Designing a nanobody against the SET domain of Set1

This site asks a binder to meet several kinds of chemistry at once. Exposed aromatic and aliphatic side chains lie among acidic and basic ones, and much of the surface is loop, where backbone groups can be open to hydrogen bonding. A binder has to cover the greasy parts without burying polar groups that have no partner. The target is the SET domain of the histone-lysine N-methyltransferase Set1 from Dictyostelium discoideum, and the binder is a nanobody (VHH). All structures and outcomes here are model predictions rather than experimental findings.

Target sequence: KRIKFERSDIHDWGLFAMETISAKDMVIEYIGEVIRQKVADEREKRYVKKGIGSSYLFRVDDDTIIDATFKGNLARFINHCCDPNCIAKVLTIGNQKKIIIYAKRDINIGEEITYDYK

Starting nanobody: QVQLQESGGGLVQPGGSLRLSCAASGRSISIYEMSWFRQAPGKEREFVATASPGGGSTFYADSVQGRFTVSRDNAKNTVYLQMNSLKPEDTAVYYCAILLRYGGRNRAGYWGQGTQVTVSS

Predicted structure:
């Protein structure tokens, strides 16, 4: 197993490398429900109305969002960092657009997996 | 203000099973990521399992994968941890918590009081 959910510091939890990951390697796909903008807007309103701060919506393009809130994988737990070791890219595979998280640089065992949410 | 109360802990022989419950009050848990953690004496609290709001996604620590099952009943505002094939290494206080995202970081909050699980060898 390449990554593990572990304690990041006193209050935070994140994903950590369990093996060396080379620059430009795929780390993990950001998996979730593929939904249209209109559905995403409706869901986001519901999330806000219920008063929680957690949102796992990832924009793919102008009309396509991946919502990992209800269905997804460990990628939804990757923490933000302004100087990250990973980057998210949109790839078209077959007739589907996917979000793939790639290593920006070599990642050592024990390093936290991060990307810039912006 | 949500309150979480764990129950179902106890003493069990190796190879046995227990089912833990985490009853929530004060707020519906239907839209929250609900997680289980544990802490053995002299050790840091560690992640055990988590369930997405709808229960469609679950994840487990490697040490419990295949033996533990997390589930939820949103109508009863309750989360469960079915623990099978228990080992002495599973001895710990088990805590229920809500996993939240603040400022792009994951934090566990709204901890319950915990329930003791003891697996005697």
């Amino acid at each position: 197993k390449r990554i593990k959910f572990e304690r990041s510091d006193i209050h935070d939890w994140g994903l950590f490398a369990m093996e060396t990951i080379s620059a430009k390697d795929m780390v993990i796909e950001y998996i979730g429900e593929v939904i249209r903008q209109k559905v995403a807007d409706e869901r986001e309103k519901r999330y806000v109305k219920k008063g929680i701060g957690s949102s796992y919506l990832f924009r793919v393009d102008d009309d396509t969002i991946i919502d990992a809130t209800f269905k997804g994988n460990l990628a939804r737990f990757i923490n933000h960092c302004c100087d990250p070791n990973c980057i998210a890219k949109v790839l078209t595979i077959g007739n589907q657009k996917k979000i793939i998280i790639y290593a920006k640089r070599d990642i050592n065992i024990g390093e936290e997996i991060t990307y810039d949410y912006k | 203000q949500v309150q979480l109360q764990e129950s179902g802990g106890g003493l069990v022989q190796p190879g046995g099973s227990l089912r833990l419950s985490c009853a929530a009050s004060g707020r519906s848990i239907s839209i929250y990521e609900m997680s289980w953690f544990r802490q053995a004496p002299g050790k840091e609290r560690e992640f055990v399992a988590t369930a997405s709001p709808g229960g469609g996604s679950t994840f487990y620590a490697d040490s419990v994968q295949g033996r533990f099952t997390v589930s939820r009943d949103n109508a009863k505002n309750t989360v469960y941890l079915q623990m099978n094939s228990l080992k002495p290494e599973d001895t710990a206080v088990y805590y229920c918590a809500i996993l939240l995202r603040y400022g792009g970081r994951n934090r566990a909050g709204y901890w319950g009081q915990g329930t003791q699980v003891t697996v005697s060898s």

Residues are numbered sequentially along each chain, not by an antibody scheme. Every substitution is in the binder, and each trial is compared with the reference, meaning the best design so far.

In the starting complex, the binder's CDR1 lies against target K50 and I52, and its CDR2 against the stretch from target T69 to F77. CDR3 reaches target residues that include D12, W13, Y56 and N79, while the framework meets target F5 and W13.

Trial 1. What follows from G104->I in CDR3? Result: The design is far less likely to bind, by the model. In the reference, the glycine's backbone hydrogen-bonds to the backbone of target H80 and to target Y117. With isoleucine, no reliable binding arrangement is found, so there are no new contacts to inspect. Glycine allows close approach and unusual backbone angles, and a branched side chain may be incompatible with either.

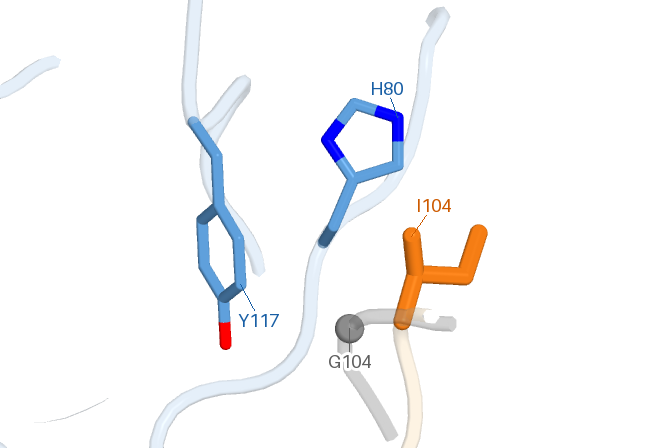
G104->I beside target H80 and Y117, with the old residue in gray, the new one in orange and the target's residues in blue. Here and below, any dashes link polar atoms that lie close in one sampled model; a bond that most other predictions lack is treated as absent in the text.

Trial 2. How does R107->G, also in CDR3, compare? Result: It is expected to reduce affinity. The arginine lies against target H11 and D12 and forms a salt bridge with D12, whereas glycine only grazes D12. Nearby, binder R105 loses its hydrogen bond to target S8 and its salt bridge to target E112. The arginine probably both complements this acidic patch and helps hold the loop in place.

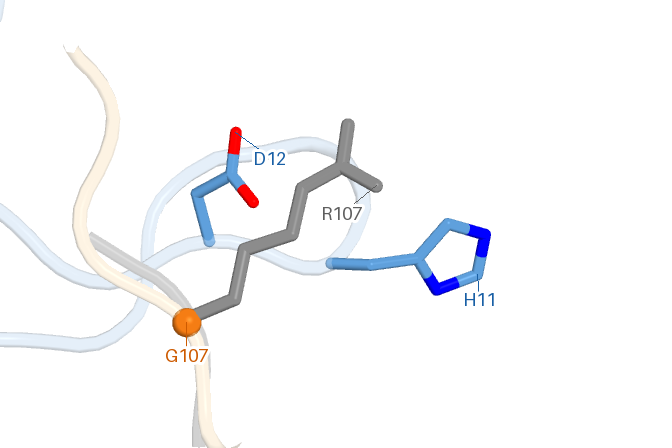
R107->G with target H11 and D12.

Trial 3. What is the effect of A108->F in CDR3? Result: Predicted affinity is about unchanged. Alanine hardly reaches target H11 and W13, while phenylalanine rests on target F5 and W13. Binder R101 also gains a hydrogen bond to the backbone of target S55, but binder L99 loses its contact with F5. The ring seems to exchange one hydrophobic contact for another, and the starting design remains the reference.

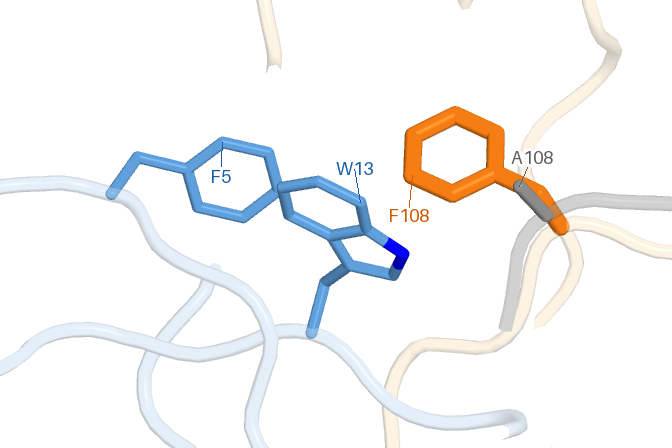
A108->F with target F5 and W13.

Trial 4. What happens when G54->Y in CDR2 is paired with Y102->E in CDR3? Result: By the model, the pair is about as likely to bind as the reference. The tyrosine lies against target F70, which glycine only brushed, but binder S52 loses its packing and hydrogen bond there. Position 102 has no lasting contact before or after. Elsewhere, binder D62 gains contact with target K1 and binder N106 with target W13, while binder R101 leaves target S54. Gains and losses may cancel, and neither substitution is kept.

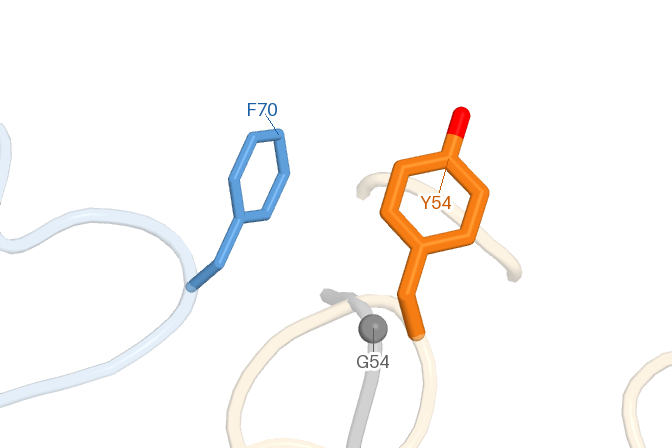
G54->Y with target F70.

Trial 5. How does the design fare with Y32->L in CDR1? Result: This substitution is expected to enhance affinity. Tyrosine packs against target I52, and leucine makes only glancing contact with it, so the contacts do not explain the gain. Perhaps the smaller side chain lets CDR1 settle more comfortably beside this target loop. The design with L32 becomes the reference.

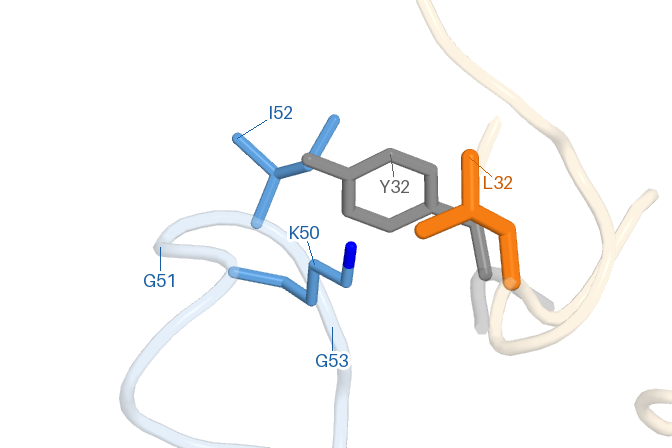
Y32->L beside the target stretch from K50 to G53, including I52.

Trial 6. What does G54->Y do alone in this reference? Result: A large reduction in affinity is expected. Glycine has no persistent target contact here. Tyrosine again settles on target F70, and binder S52 again loses its packing on F70 and its hydrogen bond to that residue's backbone. Binder S57 gains a backbone hydrogen bond to F70, and binder F59 gains contact with target G72 and R76. Displacing S52 may be costly, but the same loss was tolerated in trial 4. That design differed at positions 32 and 102, so the penalty appears to depend on context.

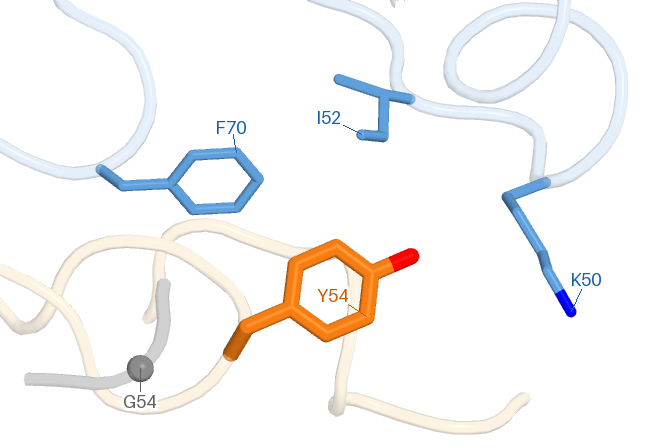
G54->Y with target K50, I52 and F70.

Trial 7. What comes of N106->Y in CDR3? Result: The model makes this design less likely to bind. Asparagine hydrogen-bonds through its side chain to target N79 and the backbone of target F77, and through its own backbone to target W13 and N79. Tyrosine keeps the backbone links but trades the others for bonds to target Y56 and the backbone of target R76, and it packs on W13, Y56 and F77. Binder F59 gains contact with R76, while binder L99 loses F77. The large ring may fit this space awkwardly despite its new contacts.

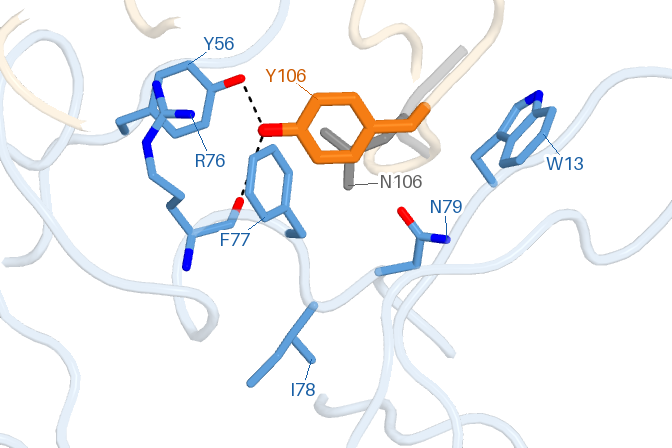
N106->Y among target W13, Y56 and R76 to N79.

Trial 8. How does A108->F behave with L32 in place? Result: Here it is expected to reduce affinity. As in trial 3, phenylalanine reaches target F5 and W13 at the expense of binder L99's contact with F5. This time binder R101 gains no hydrogen bond to target S55, which might account for the difference. In neither background does the added ring bring a predicted benefit.

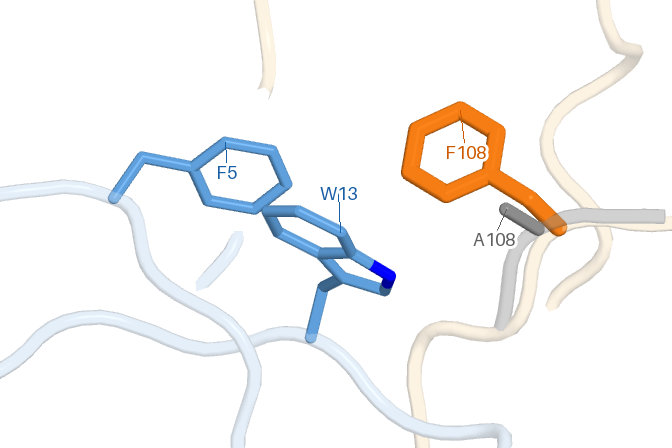
A108->F beside target F5 and W13.

Trial 9. What about F59->A in CDR2? Result: Binding becomes less likely, by the model. Phenylalanine spans target N73, L74 and F77, but alanine reaches only L74. Binder R101 also loses its hydrogen bond to target Y117. The likely cost is the loss of a broad nonpolar cover that a methyl group cannot replace.

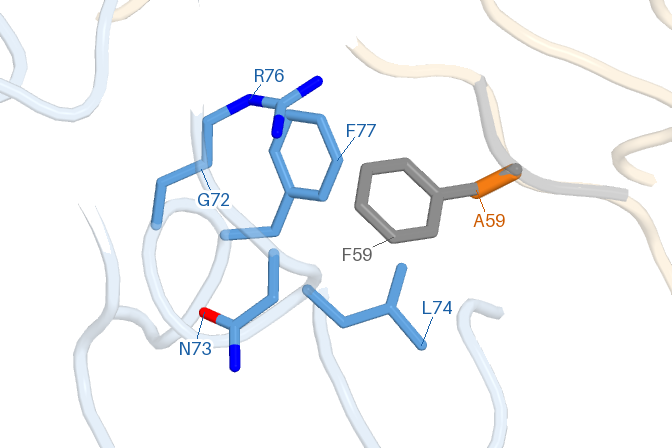
F59->A with target G72, N73, L74, R76 and F77.

Trial 10. What does R101->I do in CDR3? Result: Affinity is expected to fall. Arginine lies along target Y56 and Y117 and hydrogen-bonds to Y117 and the backbone of target R76. Isoleucine keeps the backbone's bond to target S54 and packs on S54 and Y56, but it gives up Y117 and R76. Binder F59 loses contact with target F77, and a new salt bridge between binder D62 and target R2 does not make up the deficit. Isoleucine, branched close to the backbone, may have the wrong shape to reach between the tyrosines.

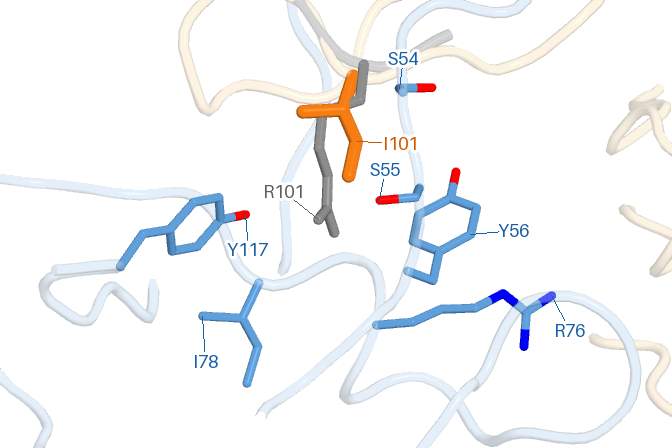
R101->I among target S54, Y56, R76 and Y117.

Trial 11. What is the outcome of L32->V in CDR1 together with G104->E in CDR3? Result: The pair is much less likely to bind, by the model. In the reference, L32 skims target I52 and G104 makes a backbone hydrogen bond with target H80. The variant cannot be placed on the target with confidence. Trial 1 makes the loss of glycine the stronger suspect, although valine's share is unknown.

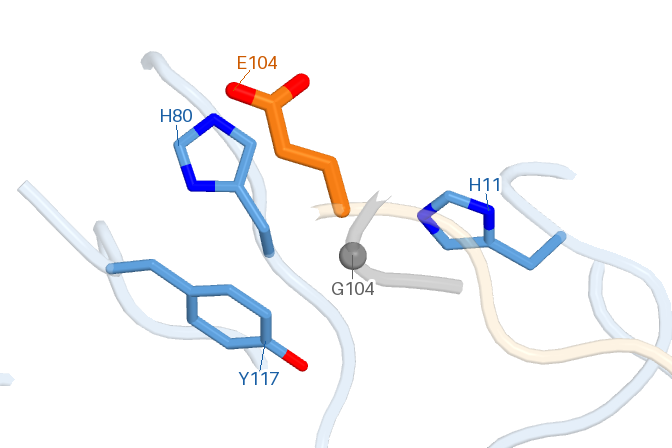
G104->E with target H11, H80 and Y117.

Trial 12. How does N106->L compare with the reference? Result: Expected affinity stays roughly level. Leucine keeps the backbone bonds to target W13 and N79 and replaces asparagine's side-chain bonds with packing on target F5 and F77, both of which binder L99 loses. Binder R101 leaves target Y56 but gains hydrogen bonds to N79 and the backbone of target I78, and binder E44 forms a salt bridge with target R7. Asparagine's polar contacts thus appear replaceable by a side chain of similar size. The reference keeps N106.

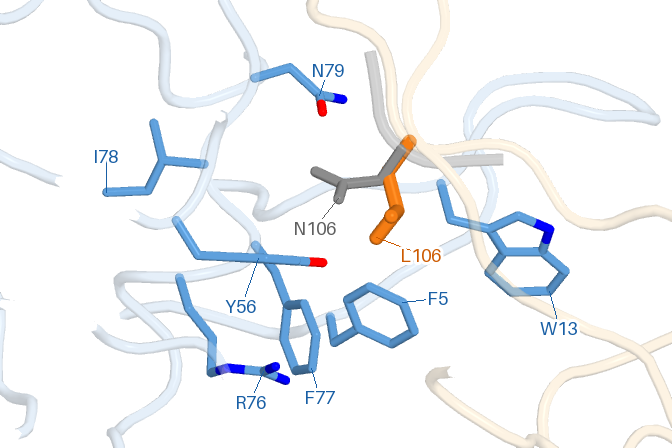
N106->L among target F5, W13, F77 and N79.

Trial 13. What follows from R105->N in CDR3? Result: The substitution is expected to reduce affinity. Arginine forms salt bridges with target D12 and E112, hydrogen-bonds to target S8 and rests against D12 and target N79. Asparagine retains just a faint contact with N79. Binder N106 gains contact with target W13, but binder R107 loses target H11 and binder F59 loses target F77. A short, neutral amide presumably lacks the reach and charge these carboxylates call for.

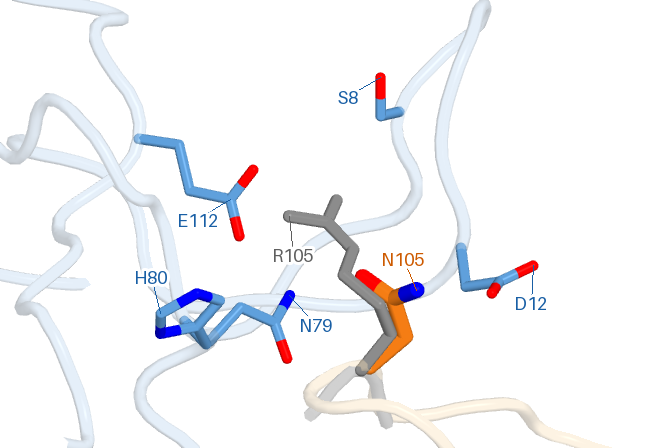
R105->N with target S8, D12, N79 and E112.

Trial 14. What happens with S57->N in CDR2 and N106->R in CDR3? Result: The model rates binding far less likely. It finds no dependable complex, so neither serine's hydrogen bond to the backbone of target G72 nor asparagine's network with target W13, F77 and N79 can be followed. Arginine may be too long for its site, or unwelcome near target R76, but the two substitutions cannot be separated.

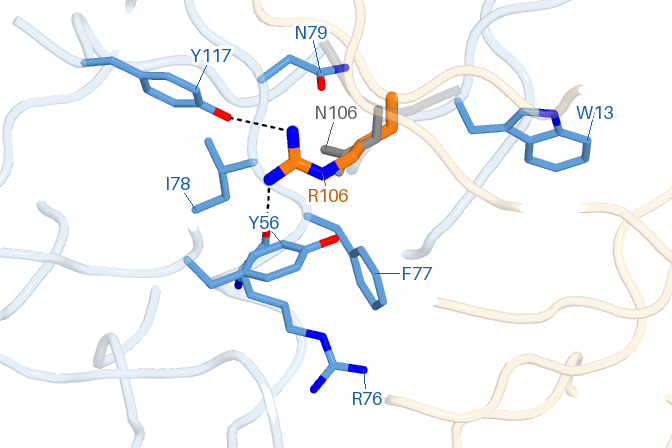
N106->R among target W13, Y56, R76, F77, N79 and Y117.

Trial 15. How do S57->W in CDR2 and G104->S in CDR3 fare together? Result: They are expected to reduce affinity sharply. The original residues bond to the backbones of target G72 and H80, respectively, and the variant has no convincing bound structure. Tryptophan could crowd the loop around G72, and even serine could restrict the backbone at position 104. Either might be enough.

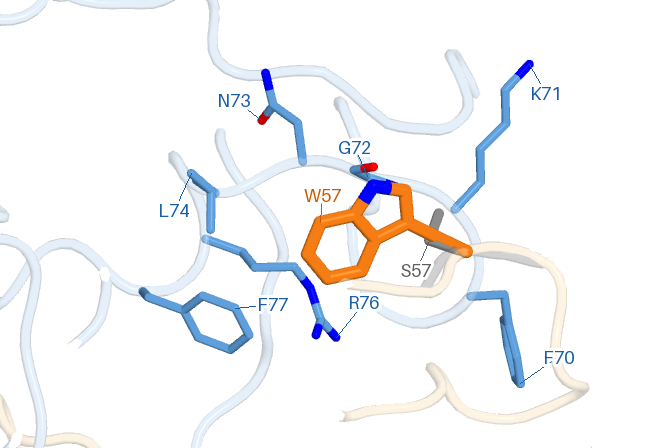
S57->W beside target F70, K71, G72 and N73.

Trial 16. What is the effect of I31->L in CDR1? Result: The design is neither clearly more nor clearly less likely to bind, by the model. Leucine keeps isoleucine's contact with target K50 and adds target F70, while binder F59 loses target F77. The position seems to accept either aliphatic shape, and I31 stays.

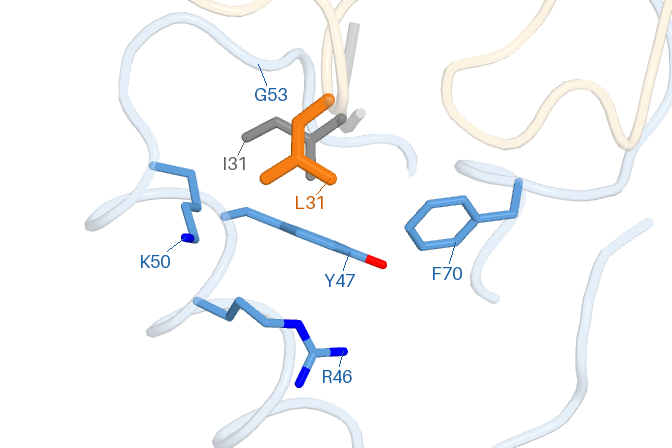
I31->L with target R46, Y47, K50 and F70.

Trial 17. What comes of S57->Y in CDR2 combined with G104->K in CDR3? Result: Expected affinity drops steeply. The residues that bond to the backbones of target G72 and H80 are again both enlarged, and again no trustworthy complex emerges. Every replacement of G104, whether nonpolar, polar or charged, has had this outcome, which suggests a need for glycine itself. S57 has changed only alongside other substitutions, so its own tolerance is uncertain.

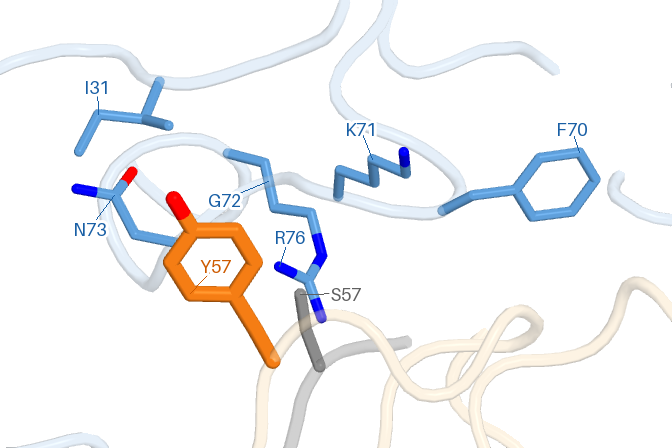
S57->Y with target F70, K71, G72, N73 and R76.

Trial 18. What do R101->L and N106->H, both in CDR3, do together? Result: They are expected to enhance affinity greatly. Leucine gives up arginine's hydrogen bonds to target R76 and Y117, but it bonds backbone to backbone with target S54 and packs on S54, Y56 and Y117, the last of which isoleucine missed. Histidine keeps asparagine's bonds to target W13, F77 and N79, adds bonds to Y56 and the R76 backbone, and packs on Y56 and F77. Binder E44 gains a salt bridge with target R7.

The pair may divide the work, with leucine covering the tyrosines and a compact polar ring taking over the R76 backbone from arginine. Neither substitution is tested alone, so the credit is shared. Both join L32 in the new reference.

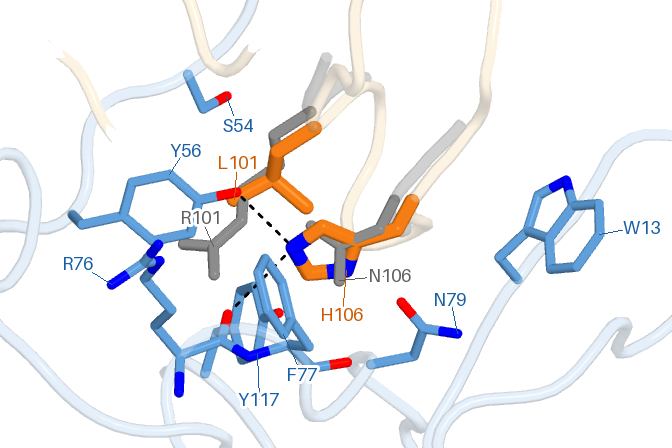
R101->L and N106->H among target W13, S54, Y56, R76, F77, N79 and Y117.

Trial 19. How does the design respond to Y102->D with H106->R in CDR3? Result: It is far less likely to bind, by the model. Tyrosine rests on target G53, whereas aspartate finds no stable partner. Arginine keeps the backbone bonds to target W13 and N79 and the bond to the backbone of target R76, and it reaches target Y117. However, it loses histidine's contacts with target Y56 and its side-chain bonds to N79 and the backbone of target F77. Binder L101 also leaves Y56, and binder R105 packs less against target D12. New contacts from binder S57, F59 and A108 do not compensate. Disruption around Y56 is a plausible cause, though aspartate may contribute.

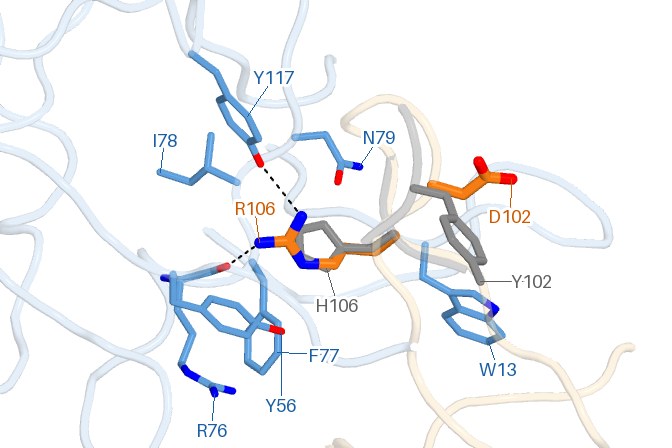
H106->R and Y102->D with target W13, Y56, R76, F77, N79 and Y117.

The best design overall is that of trial 18, carrying Y32->L, R101->L and N106->H. It has a confidently modelled interface and is predicted to be far more likely to bind than the starting nanobody.

Final nanobody: QVQLQESGGGLVQPGGSLRLSCAASGRSISILEMSWFRQAPGKEREFVATASPGGGSTFYADSVQGRFTVSRDNAKNTVYLQMNSLKPEDTAVYYCAILLLYGGRHRAGYWGQGTQVTVSS

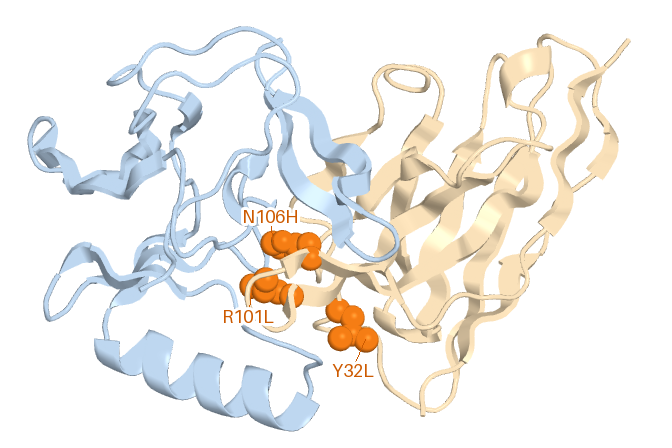
The whole final complex, with the target in pale blue, the binder in pale orange and the side chains that differ from the start as orange spheres.

The predictions favor a binder whose CDR3 carries much of the interface. They favor glycine at 104 against the backbone of target H80, and long, positive side chains at 105 and 107 for target D12 and E112. Around target Y56, F77, N79 and Y117, the preferred combination is leucine at 101 with histidine at 106, a nonpolar cover beside a compact ring that can hydrogen-bond.

Outside CDR3, they favor leucine over tyrosine at 32, either isoleucine or leucine at 31, and a broad hydrophobic side chain such as phenylalanine at 59. The final model also retains binder S52 and S57 on the backbones of target F70 and G72, binder E33 paired with target R76, and framework F37 and F47 against target W13, although no trial isolates their value.

The predictions argue against replacing G104, shortening R105, R107 or F59, and introducing isoleucine at 101 or tyrosine at 106 alone. Arginine at 106 and larger residues at 57 are suspect, though seen only in pairs. Added aromatic rings at 54 and 108 are neutral at best, probably because they take over target surface that neighboring binder residues already cover.